# Side-chain swaps in a minibinder against an HD/PDEase domain-containing protein

The starting design was an 84-residue helical minibinder set against an HD/PDEase domain-containing protein from Pseudomonadota, with its first helix supplying most of the contact. All structures and binding outcomes described here were computed rather than measured.

Target sequence: MWSDSDIEQTASRPFRIRPNECDVTGEVCVSQPAEVREAVKGIFRQTFPGSAFDALWMAFHDFERLFRGEYEDYLGCDTVYHDIQHTLDMTLAMARLLAGHEKVSAPADRLGHERATIGLIAALFHDAGYIRRRSEAGVLNGAEFTGQHVSRSAAFLRGYLPMIGLGQQADIAARVVHFTGYEMSVDDIELEEPKDALMGHLLGTADLMAQMADRCYLEKCRDRLYAEFVLAGVATRPAADGEGRQYTSGIDLLRQTPGFFRHAVRKRLDHKFNHVYRYIEAVCHGRNPYFEAIEQNMTHLERLIHSEDWQQLRRQPPCFTALEQPLQHVGGLVSRYLARLEMPVASPA

Starting design: MSKRLARKHLANILVAQLSVYGYDPDNEEQKKMFKLITLEDLKEAMKLFGVTKEEMKKYVRAWGEVNDSDEAEDYLEEIDEEDD

This is the structural model for those sequences.
């Protein structure tokens, strides 16, 4: 039986006990950019001894500035689900995947520090496409970019990587980031080298795995992801080319989540991405704490769906993010967005 | 999108936020959301989320105050009859 005092008296934390702001191990506060940077640096240095971390340090610095609205003419992150913590958590997962792959692979199959650097930079900026520029201030919220955010992130990477001396890798990074999205079929992402495709599989896996392993994943889906989908217009649109979804509430989104997990997420993780999530085992003592956390979340969700007792999905204290102020204002944004929508007097369908 | 569907989305977002952060009578954004929905929209959202009877009373009172509406009084009486 674990309690807060028992945890404090233990020399190391069990992976199953963690604060809302911490990663799956409970040891890294993923709401804190500096803590994630230092954790990634430690992993990188162990994995690639003698390799410089300078490019990644610059990328972490610029990532933080971008999300805070201090980078060029970008206004800063205002999306409540796709926030700075979301990206930091998945970047840490990407570092672990890269380390695990390097550790267990024969030398000829290793990605090496150059590809690992590019993969981590792609992770840091994979959601840059949600962030509005000053010229786009007429757009009410970055969630309106949901349908093209990955292409926008790819464009950001193409411009960013030359500025830090990695221009030769810009096109590869821009293509690889599409493994985190649904703008095109994964099979249509054109990469010449198998190792670049592997980098994409790791990246897409990190993105799915980290967010679904979040201690507050279900609450964030109900309260934050649903609101972003409404702002994006995807909650109310008929499906088009398999891209859109119809959700009448955050609860409805959650009811559809087990099907999405079984048919979209597991298909990516187990088949399209060739179960590369298993590389976590090499760096997490033979376990995959991301999958343990996902199983806990999905088990709880199945119980909620069966019982319809949605009162049980109330984290106290509330889910914590670094951008709590935008969450408190998202209702007002949704109300202004929806108030501007008009349709013919005849009912929609 | 129809105005009815828009109100349903807004009511569902409002109740979810109330369930997470609680009702705050000084929160101007909550008040704006209450003004844009009907009592029926609020009832449907509260039923979907399974709010407690005490939460239901609080949210219906808030809706009634913001909208200056007798509908809230009638519904509050229905809820209170279970306590008698």
């Amino acid at each position: 039986m674990w309690s807060d005092s028992d945890i404090e008296q233990t020399a190391s934390r069990p992976f199953r006990i963690r604060p809302n702001e911490c990663d799956v191990t409970g040891e890294v506060c993923v709401s804190q950019p500096a803590e994630v940077r230092e954790a990634v640096k430690g992993i990188f240095r162990q994995t690639f001894p003698g390799s410089a971390f300078d490019a990644l340090w610059m990328a972490f610095h610029d990532f933080e500035r971008l999300f805070r609205g201090e980078y060029e003419d970008y206004l800063g992150c205002d999306t409540v689900y796709h926030d700075i913590q979301h990206t930091l958590d998945m970047t840490l997962a990407m570092a672990r995947l890269l380390a695990g792959h390097e550790k267990v692979s024969a030398p000829a199959d290793r990605l090496g520090h150059e590809r690992a650097t590019i993969g981590l930079i792609a992770a840091l900026f994979h959601d840059a496409g949600y962030i509005r520029r000053r010229s786009e201030a007429g757009v009410l919220n970055g969630a309106e970019f949901t349908g093209q955010h990955v292409s926008r992130s790819a464009a950001f990477l193409r411009g960013y990587l030359p500025m830090i001396g990695l221009g030769q890798q810009a096109d590869i990074a821009a293509r690889v980031v599409h493994f985190t999205g649904y703008e095109m079929s994964v099979d249509d992402i054109e990469l010449e080298e198998p190792k670049d495709a592997l980098m994409g599989h790791l990246l897409g896996t990190a993105d799915l795995m980290a967010q679904m392993a979040d201690r507050c994943y279900l609450e964030k889906c109900r309260d934050r992801l649903y609101a972003e989908f409404v702002l994006a217009g995807v909650a109310t649109r008929p499906a088009a080319d398999g891209e859109g979804r119809q959700y009448t509430s955050g609860i409805d989104l959650l009811r559809q989540t087990p099907g999405f997990f079984r048919h979209a997420v597991r298909k990516r993780l187990d088949h399209k991405f060739n179960h590369v999530y298993r590389y976590i085992e090499a760096v997490c003592h033979g376990r995959n704490p991301y999958f343990e956390a996902i199983e806990q979340n999905m088990t709880h969700l199945e119980r909620l769906i069966h019982s319809e007792d949605w009162q049980q999905l109330r984290r106290q204290p509330p889910c914590f993010t670094a951008l709590e102020q935008p969450l408190q204002h998202v209702g007002g944004l949704v109300s202004r967005y929806l108030a501007r929508l008009e349709m013919p007097v005849a009912s929609p369908a | 999108m129809s105005k009815r569907l828009a109100r349903k989305h807004l009511a569902n977002i409002l109740v979810a936020q109330l369930s997470v952060y609680g009702y705050d009578p000084d929160n101007e954004e909550q008040k704006k959301m209450f003004k844009l929905i009907t009592l029926e929209d609020l009832k449907e959202a509260m039923k979907l989320f399974g709010v407690t009877k005490e939460e239901m009373k609080k949210y219906v009172r808030a809706w009634g105050e913001v909208n200056d509406s007798d509908e809230a009084e009638d519904y509050l009486e229905e809820i209170d009859e279970e306590d008698d």

On binder helix 1, His9 hydrogen-bonded to target Tyr226, and Asn12 to the backbone of target Thr248. Binder Leu10 lay against target Ser335, and Ile13 against target Tyr226 and Val334. Met33 on helix 2 covered target Gly331, while Leu48 and Phe49 on helix 3 shared target Ile251.

Each design was built from and compared with the template, meaning the best design so far.

## Histidine 9 to arginine and valine 20 to methionine

This pair of helix 1 swaps was predicted to be very damaging. In the template, His9 nestled among target Tyr226, Val230, Ala235, Thr236 and Thr248, and Val20 touched target Pro318. The new design could not be placed reliably on the target. Arginine may have been too long for the histidine's niche, but neither swap was tested alone.

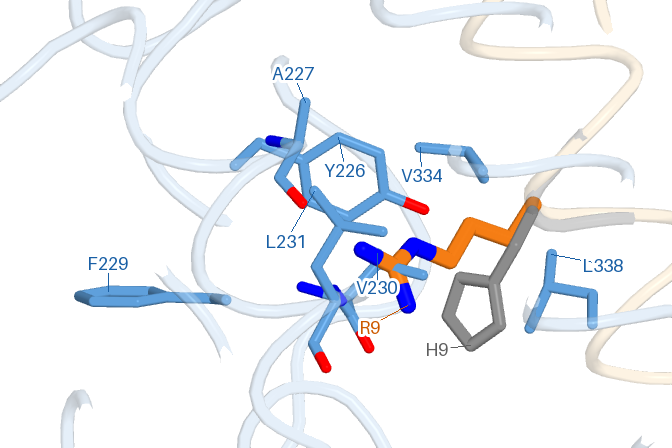
Histidine 9 to arginine, overlaid on the template's pose, with the old side chain gray, the new one orange and target residues, including Tyr226 and Val230, blue. Each close-up shows one of several predicted models, with close polar atoms joined by dashes; only those that persist from model to model count as bonds in the text.

## Isoleucine 13 to leucine and methionine 33 to phenylalanine

Together, these swaps were expected to hurt badly. No dependable binding arrangement emerged. Both kept hydrophobic character while changing shape, which suggests that shape mattered around target Tyr226, Val334 and Gly331.

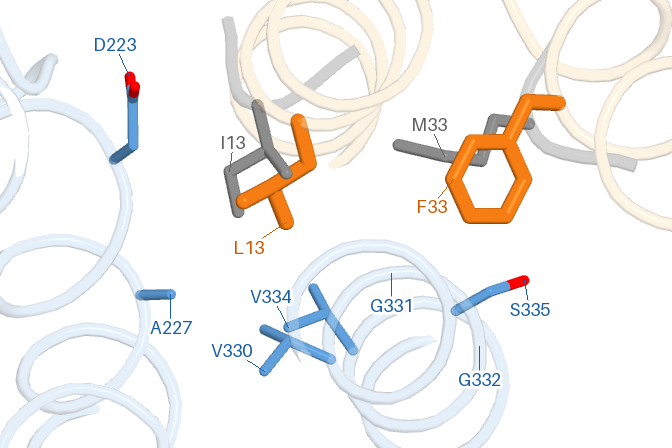
Isoleucine 13 to leucine and methionine 33 to phenylalanine, near target Val330, Gly331 and Val334.

## Methionine 33 to phenylalanine

Alone, this swap was predicted to be damaging, though less so than the pair. Phe33 still covered target Gly331 and also reached Leu327, while binder Tyr21 shifted from target Leu327 to Pro326. The rigid ring may have crowded its neighbors. The comparison also implied that leucine at position 13 had added to the previous loss.

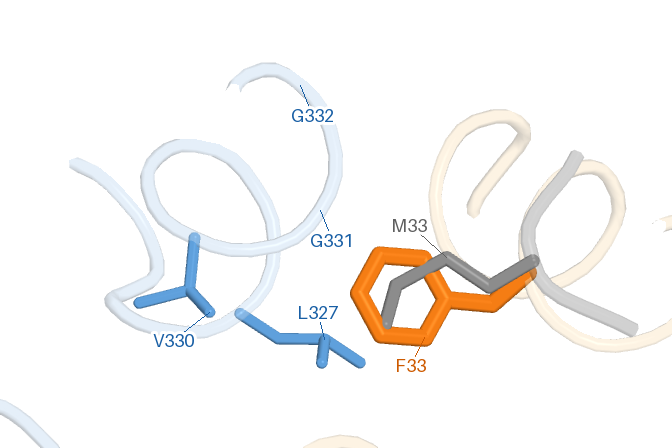
Methionine 33 to phenylalanine, beside target Leu327 and Gly331.

## Leucine 48 to tryptophan

This helix 3 swap was predicted to be severely damaging. Leu48 had rested on target Ile251, but with tryptophan the binder's placement became uncertain. The large indole ring probably fitted poorly there.

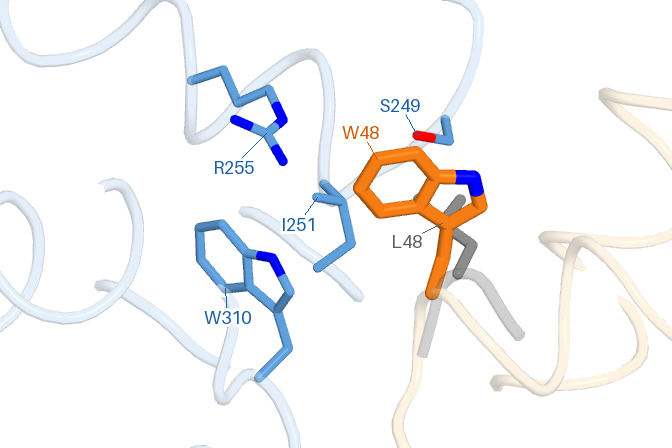
Leucine 48 to tryptophan, with target Ser249, Ile251 and Trp310.

## Phenylalanine 49 to tryptophan

The swap was predicted to be tolerated, with no clear gain, and was not kept. Trp49 lay against target Arg222 and Ile251 just as phenylalanine had. The site apparently had room for a larger ring but offered it no new partner.

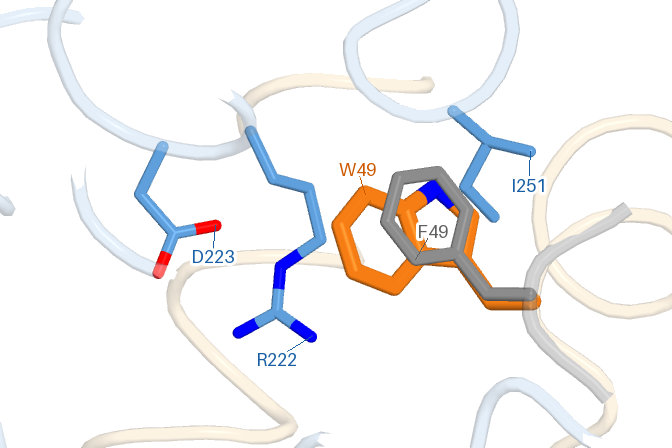
Phenylalanine 49 to tryptophan, beside target Arg222, Asp223 and Ile251.

## Isoleucine 13 to glycine

Glycine here was expected to hurt greatly. It removed the side chain that had spanned target Tyr226 and Val334, and no convincing complex was modelled. Lost hydrophobic packing was a likely cause, perhaps compounded by glycine's tendency to loosen helices.

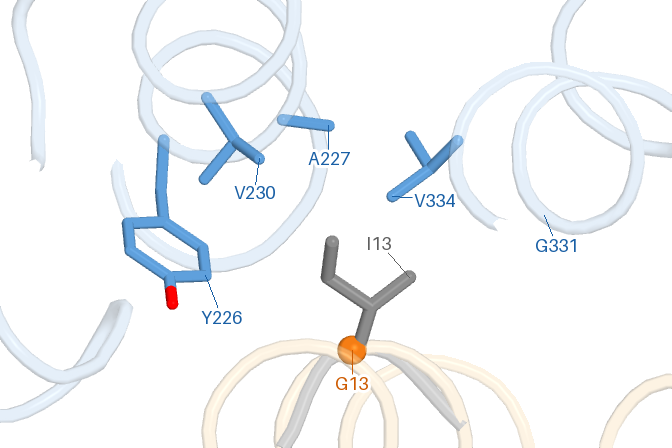
Isoleucine 13 to glycine, overlaid on the template's pose near target Tyr226, Val230 and Val334.

## Alanine 16 to histidine and phenylalanine 49 to leucine

This combination was predicted to be damaging. Ala16 on helix 1 had only grazed target Asp223, while Phe49 had leaned on target Arg222 and Ile251. With no reliable placement for the design, crowding at position 16 could not be distinguished from reduced packing at 49.

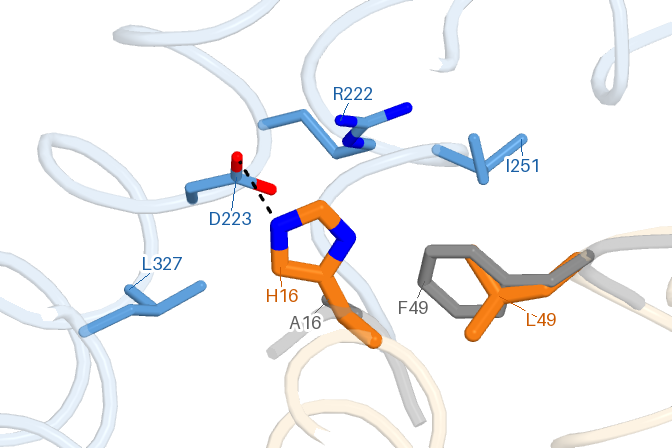
Alanine 16 to histidine and phenylalanine 49 to leucine, with target Arg222, Asp223 and Ile251.

## Valine 51 to aspartate

This loop swap was expected to hurt. Val51 had brushed target Gln311 and Arg314. Although aspartate could in principle pair with that arginine, the design had no well-defined position on the target, so contacts could not explain the loss.

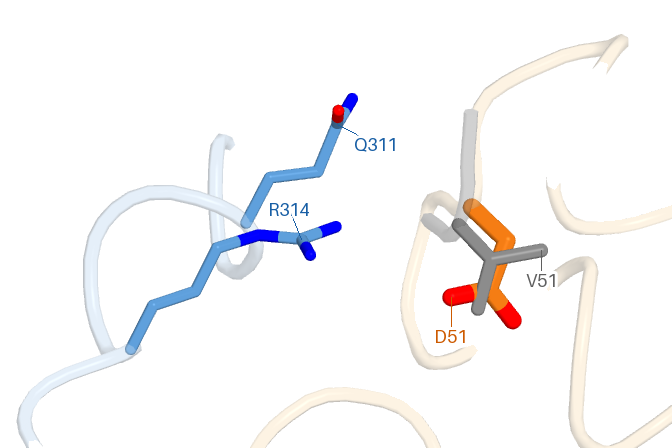
Valine 51 to aspartate, near target Gln311 and Arg314.

## Leucine 5 to histidine

The swap was predicted to be damaging. Neither residue made steady contact with the target, and a few added contacts elsewhere did not account for the result. Histidine's weaker preference for helices may have unsettled helix 1.

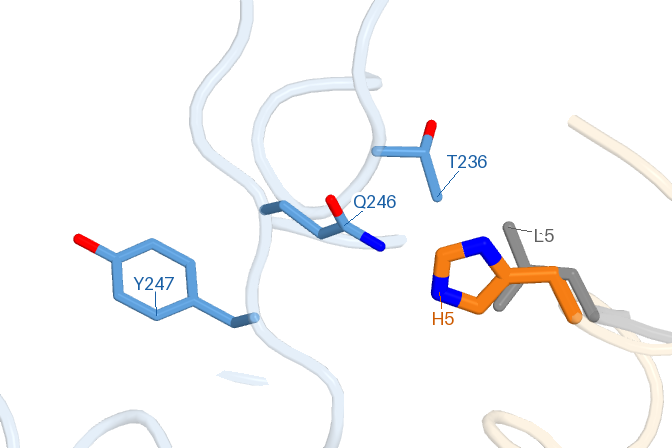
Leucine 5 to histidine, with target Thr236, Gln246 and Tyr247.

## Leucine 10 to tyrosine and alanine 16 to tyrosine

These swaps were expected to hurt severely. Leu10 had sat against target Ser335, with Ala16 just reaching target Asp223. The new design found no trustworthy fit, possibly because one or both rings held helix 1 away from the target.

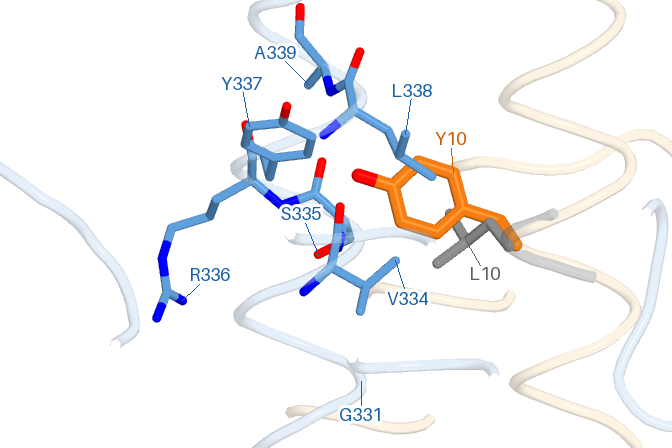
Leucine 10 to tyrosine, overlaid on the template's pose near target Val334, Ser335 and Leu338.

## Phenylalanine 49 to arginine

This swap was predicted to be highly advantageous, and the design became the template. Arg49 gave up the ring's contact with target Ile251 and formed a salt bridge with target Asp223. That pairing apparently outweighed the nearby positive charge of target Arg222. Farther away, binder Lys3 gained a salt bridge to target Glu342, and binder Arg7 met target Leu338.

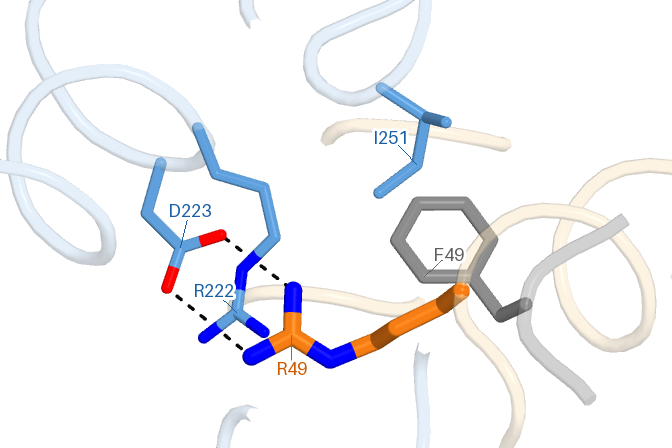
Phenylalanine 49 to arginine, beside target Arg222, Asp223 and Ile251.

## Valine 20 to isoleucine and leucine 48 to glutamate

The pair was expected to help, and both swaps joined Arg49 in the template. Val20 had by then been resting on target Phe320, whereas Ile20 met target Asp223 and Gln316. Leu48 had been only skimming the target, whereas Glu48 lay against its Ser249 and Ile251 and hydrogen-bonded to the serine.

Binder Glu55 lost its salt bridge to target Arg314. The extra reach of isoleucine or the new hydrogen bond may have more than compensated, but their contributions were not separated.

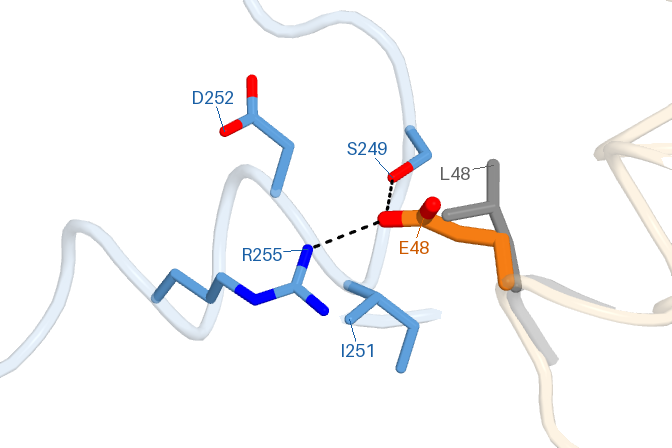
Leucine 48 to glutamate, near target Ser249 and Ile251.

## Methionine 33 to glutamine

Glutamine was predicted to be tolerated, without benefit, so the template kept methionine. Both covered target Gly331, although contacts elsewhere shifted. Set beside the phenylalanine result, this suggested that a slim, flexible chain mattered more here than hydrophobicity.

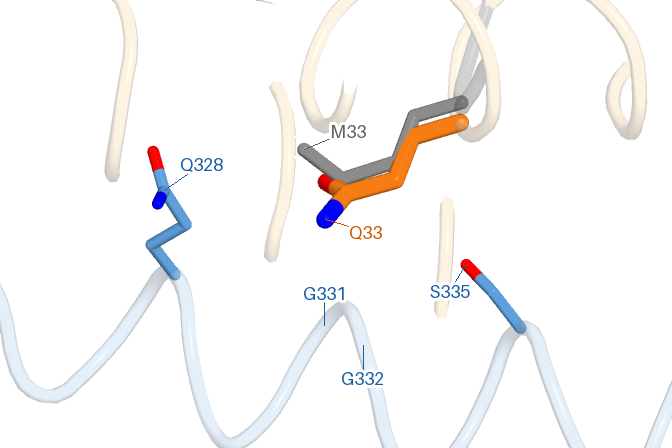
Methionine 33 to glutamine, with target Gln328, Gly331 and Ser335.

## Histidine 9 to tyrosine

This swap was predicted to be very damaging. Tyr9 kept only the contact with target Val230, losing the hydrogen bond to Tyr226 and the packing against Tyr226 and Thr248. The salt bridge from binder Lys3 also disappeared. Like arginine, tyrosine may have been too large to reproduce histidine's geometry.

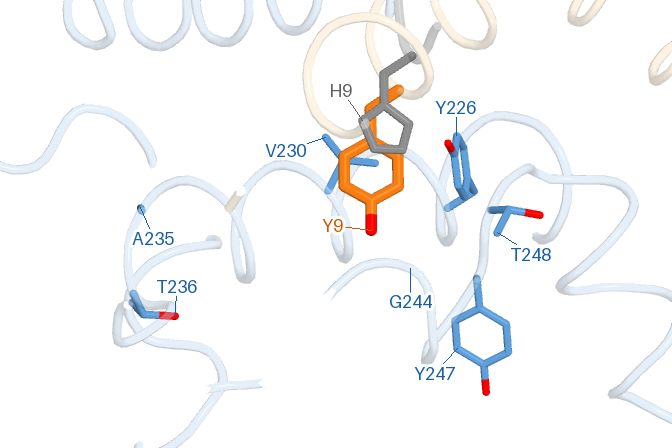
Histidine 9 to tyrosine, among target Tyr226, Val230 and Thr248.

## Glutamate 48 to tryptophan

Tryptophan was expected to hurt. It touched target Ser249 and Asp252 but lost glutamate's hydrogen bond to Ser249 and its contact with Ile251. Having fared poorly in two templates, this bulky ring seemed ill suited to the position.

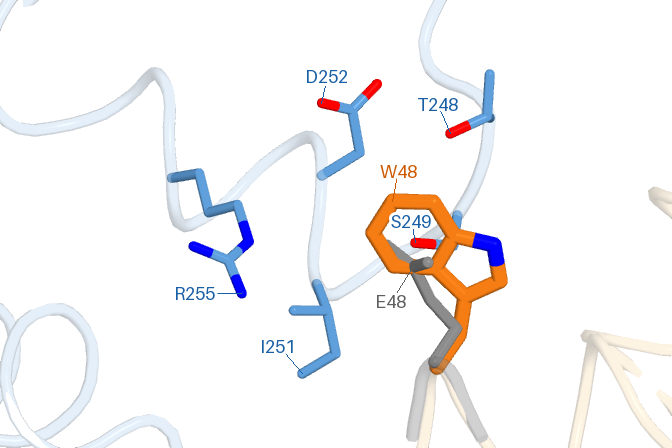
Glutamate 48 to tryptophan, beside target Ser249, Ile251 and Asp252.

## Valine 51 to glutamate

This swap was expected to make little difference and was not carried forward. Where valine had lightly touched target Gln311, Glu51 formed a salt bridge with target Arg314. Losses elsewhere, including a backbone hydrogen bond between binder Ser19 and target Gln316, may have offset it. Glutamate's longer reach could explain why it fared better than aspartate, although the templates differed.

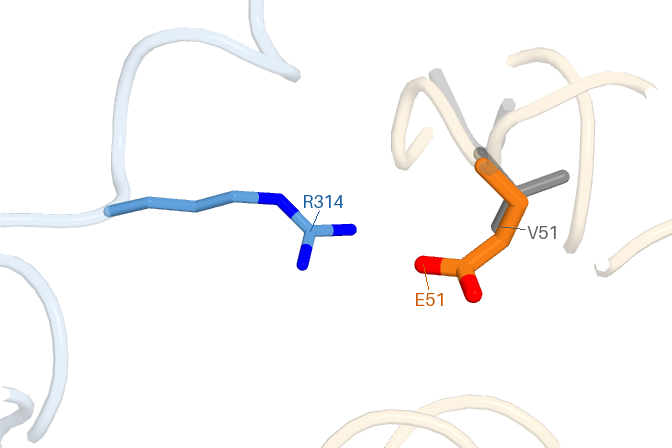
Valine 51 to glutamate, near target Arg314.

## The final design and what the target favors

The best design overall was: MSKRLARKHLANILVAQLSIYGYDPDNEEQKKMFKLITLEDLKEAMKERGVTKEEMKKYVRAWGEVNDSDEAEDYLEEIDEEDD

It carried valine 20 to isoleucine, leucine 48 to glutamate and phenylalanine 49 to arginine, which together were predicted to be highly advantageous relative to the start.

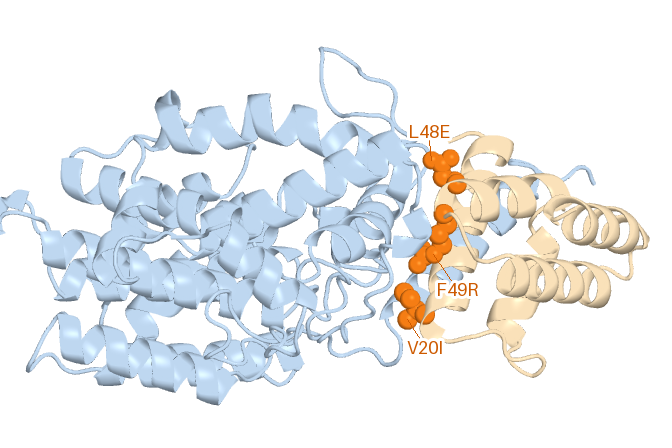
The final complex, with the target pale blue, the binder pale orange and the side chains that differ from the start as orange spheres.

The predictions favored a closely fitted helix 1, with histidine at binder position 9 to hydrogen-bond to target Tyr226 and isoleucine at 13 for hydrophobic packing. On helix 3, the clearest preference was for arginine at 49, paired with target Asp223. A hydrogen-bonding glutamate at 48 and isoleucine at 20 were favored as a pair. Position 33 suited a flexible, unbranched chain, and position 51 accepted valine or glutamate.

The predictions argued against larger side chains at 9, glycine and probably leucine at 13, phenylalanine at 33, tryptophan at 48, aspartate at 51 and histidine at 5. Rings at 10 and 16 were also disfavored, though only tested in combinations. Overall, the modelled target rewarded well-placed charged and polar partners, and no design gained from added aromatic bulk.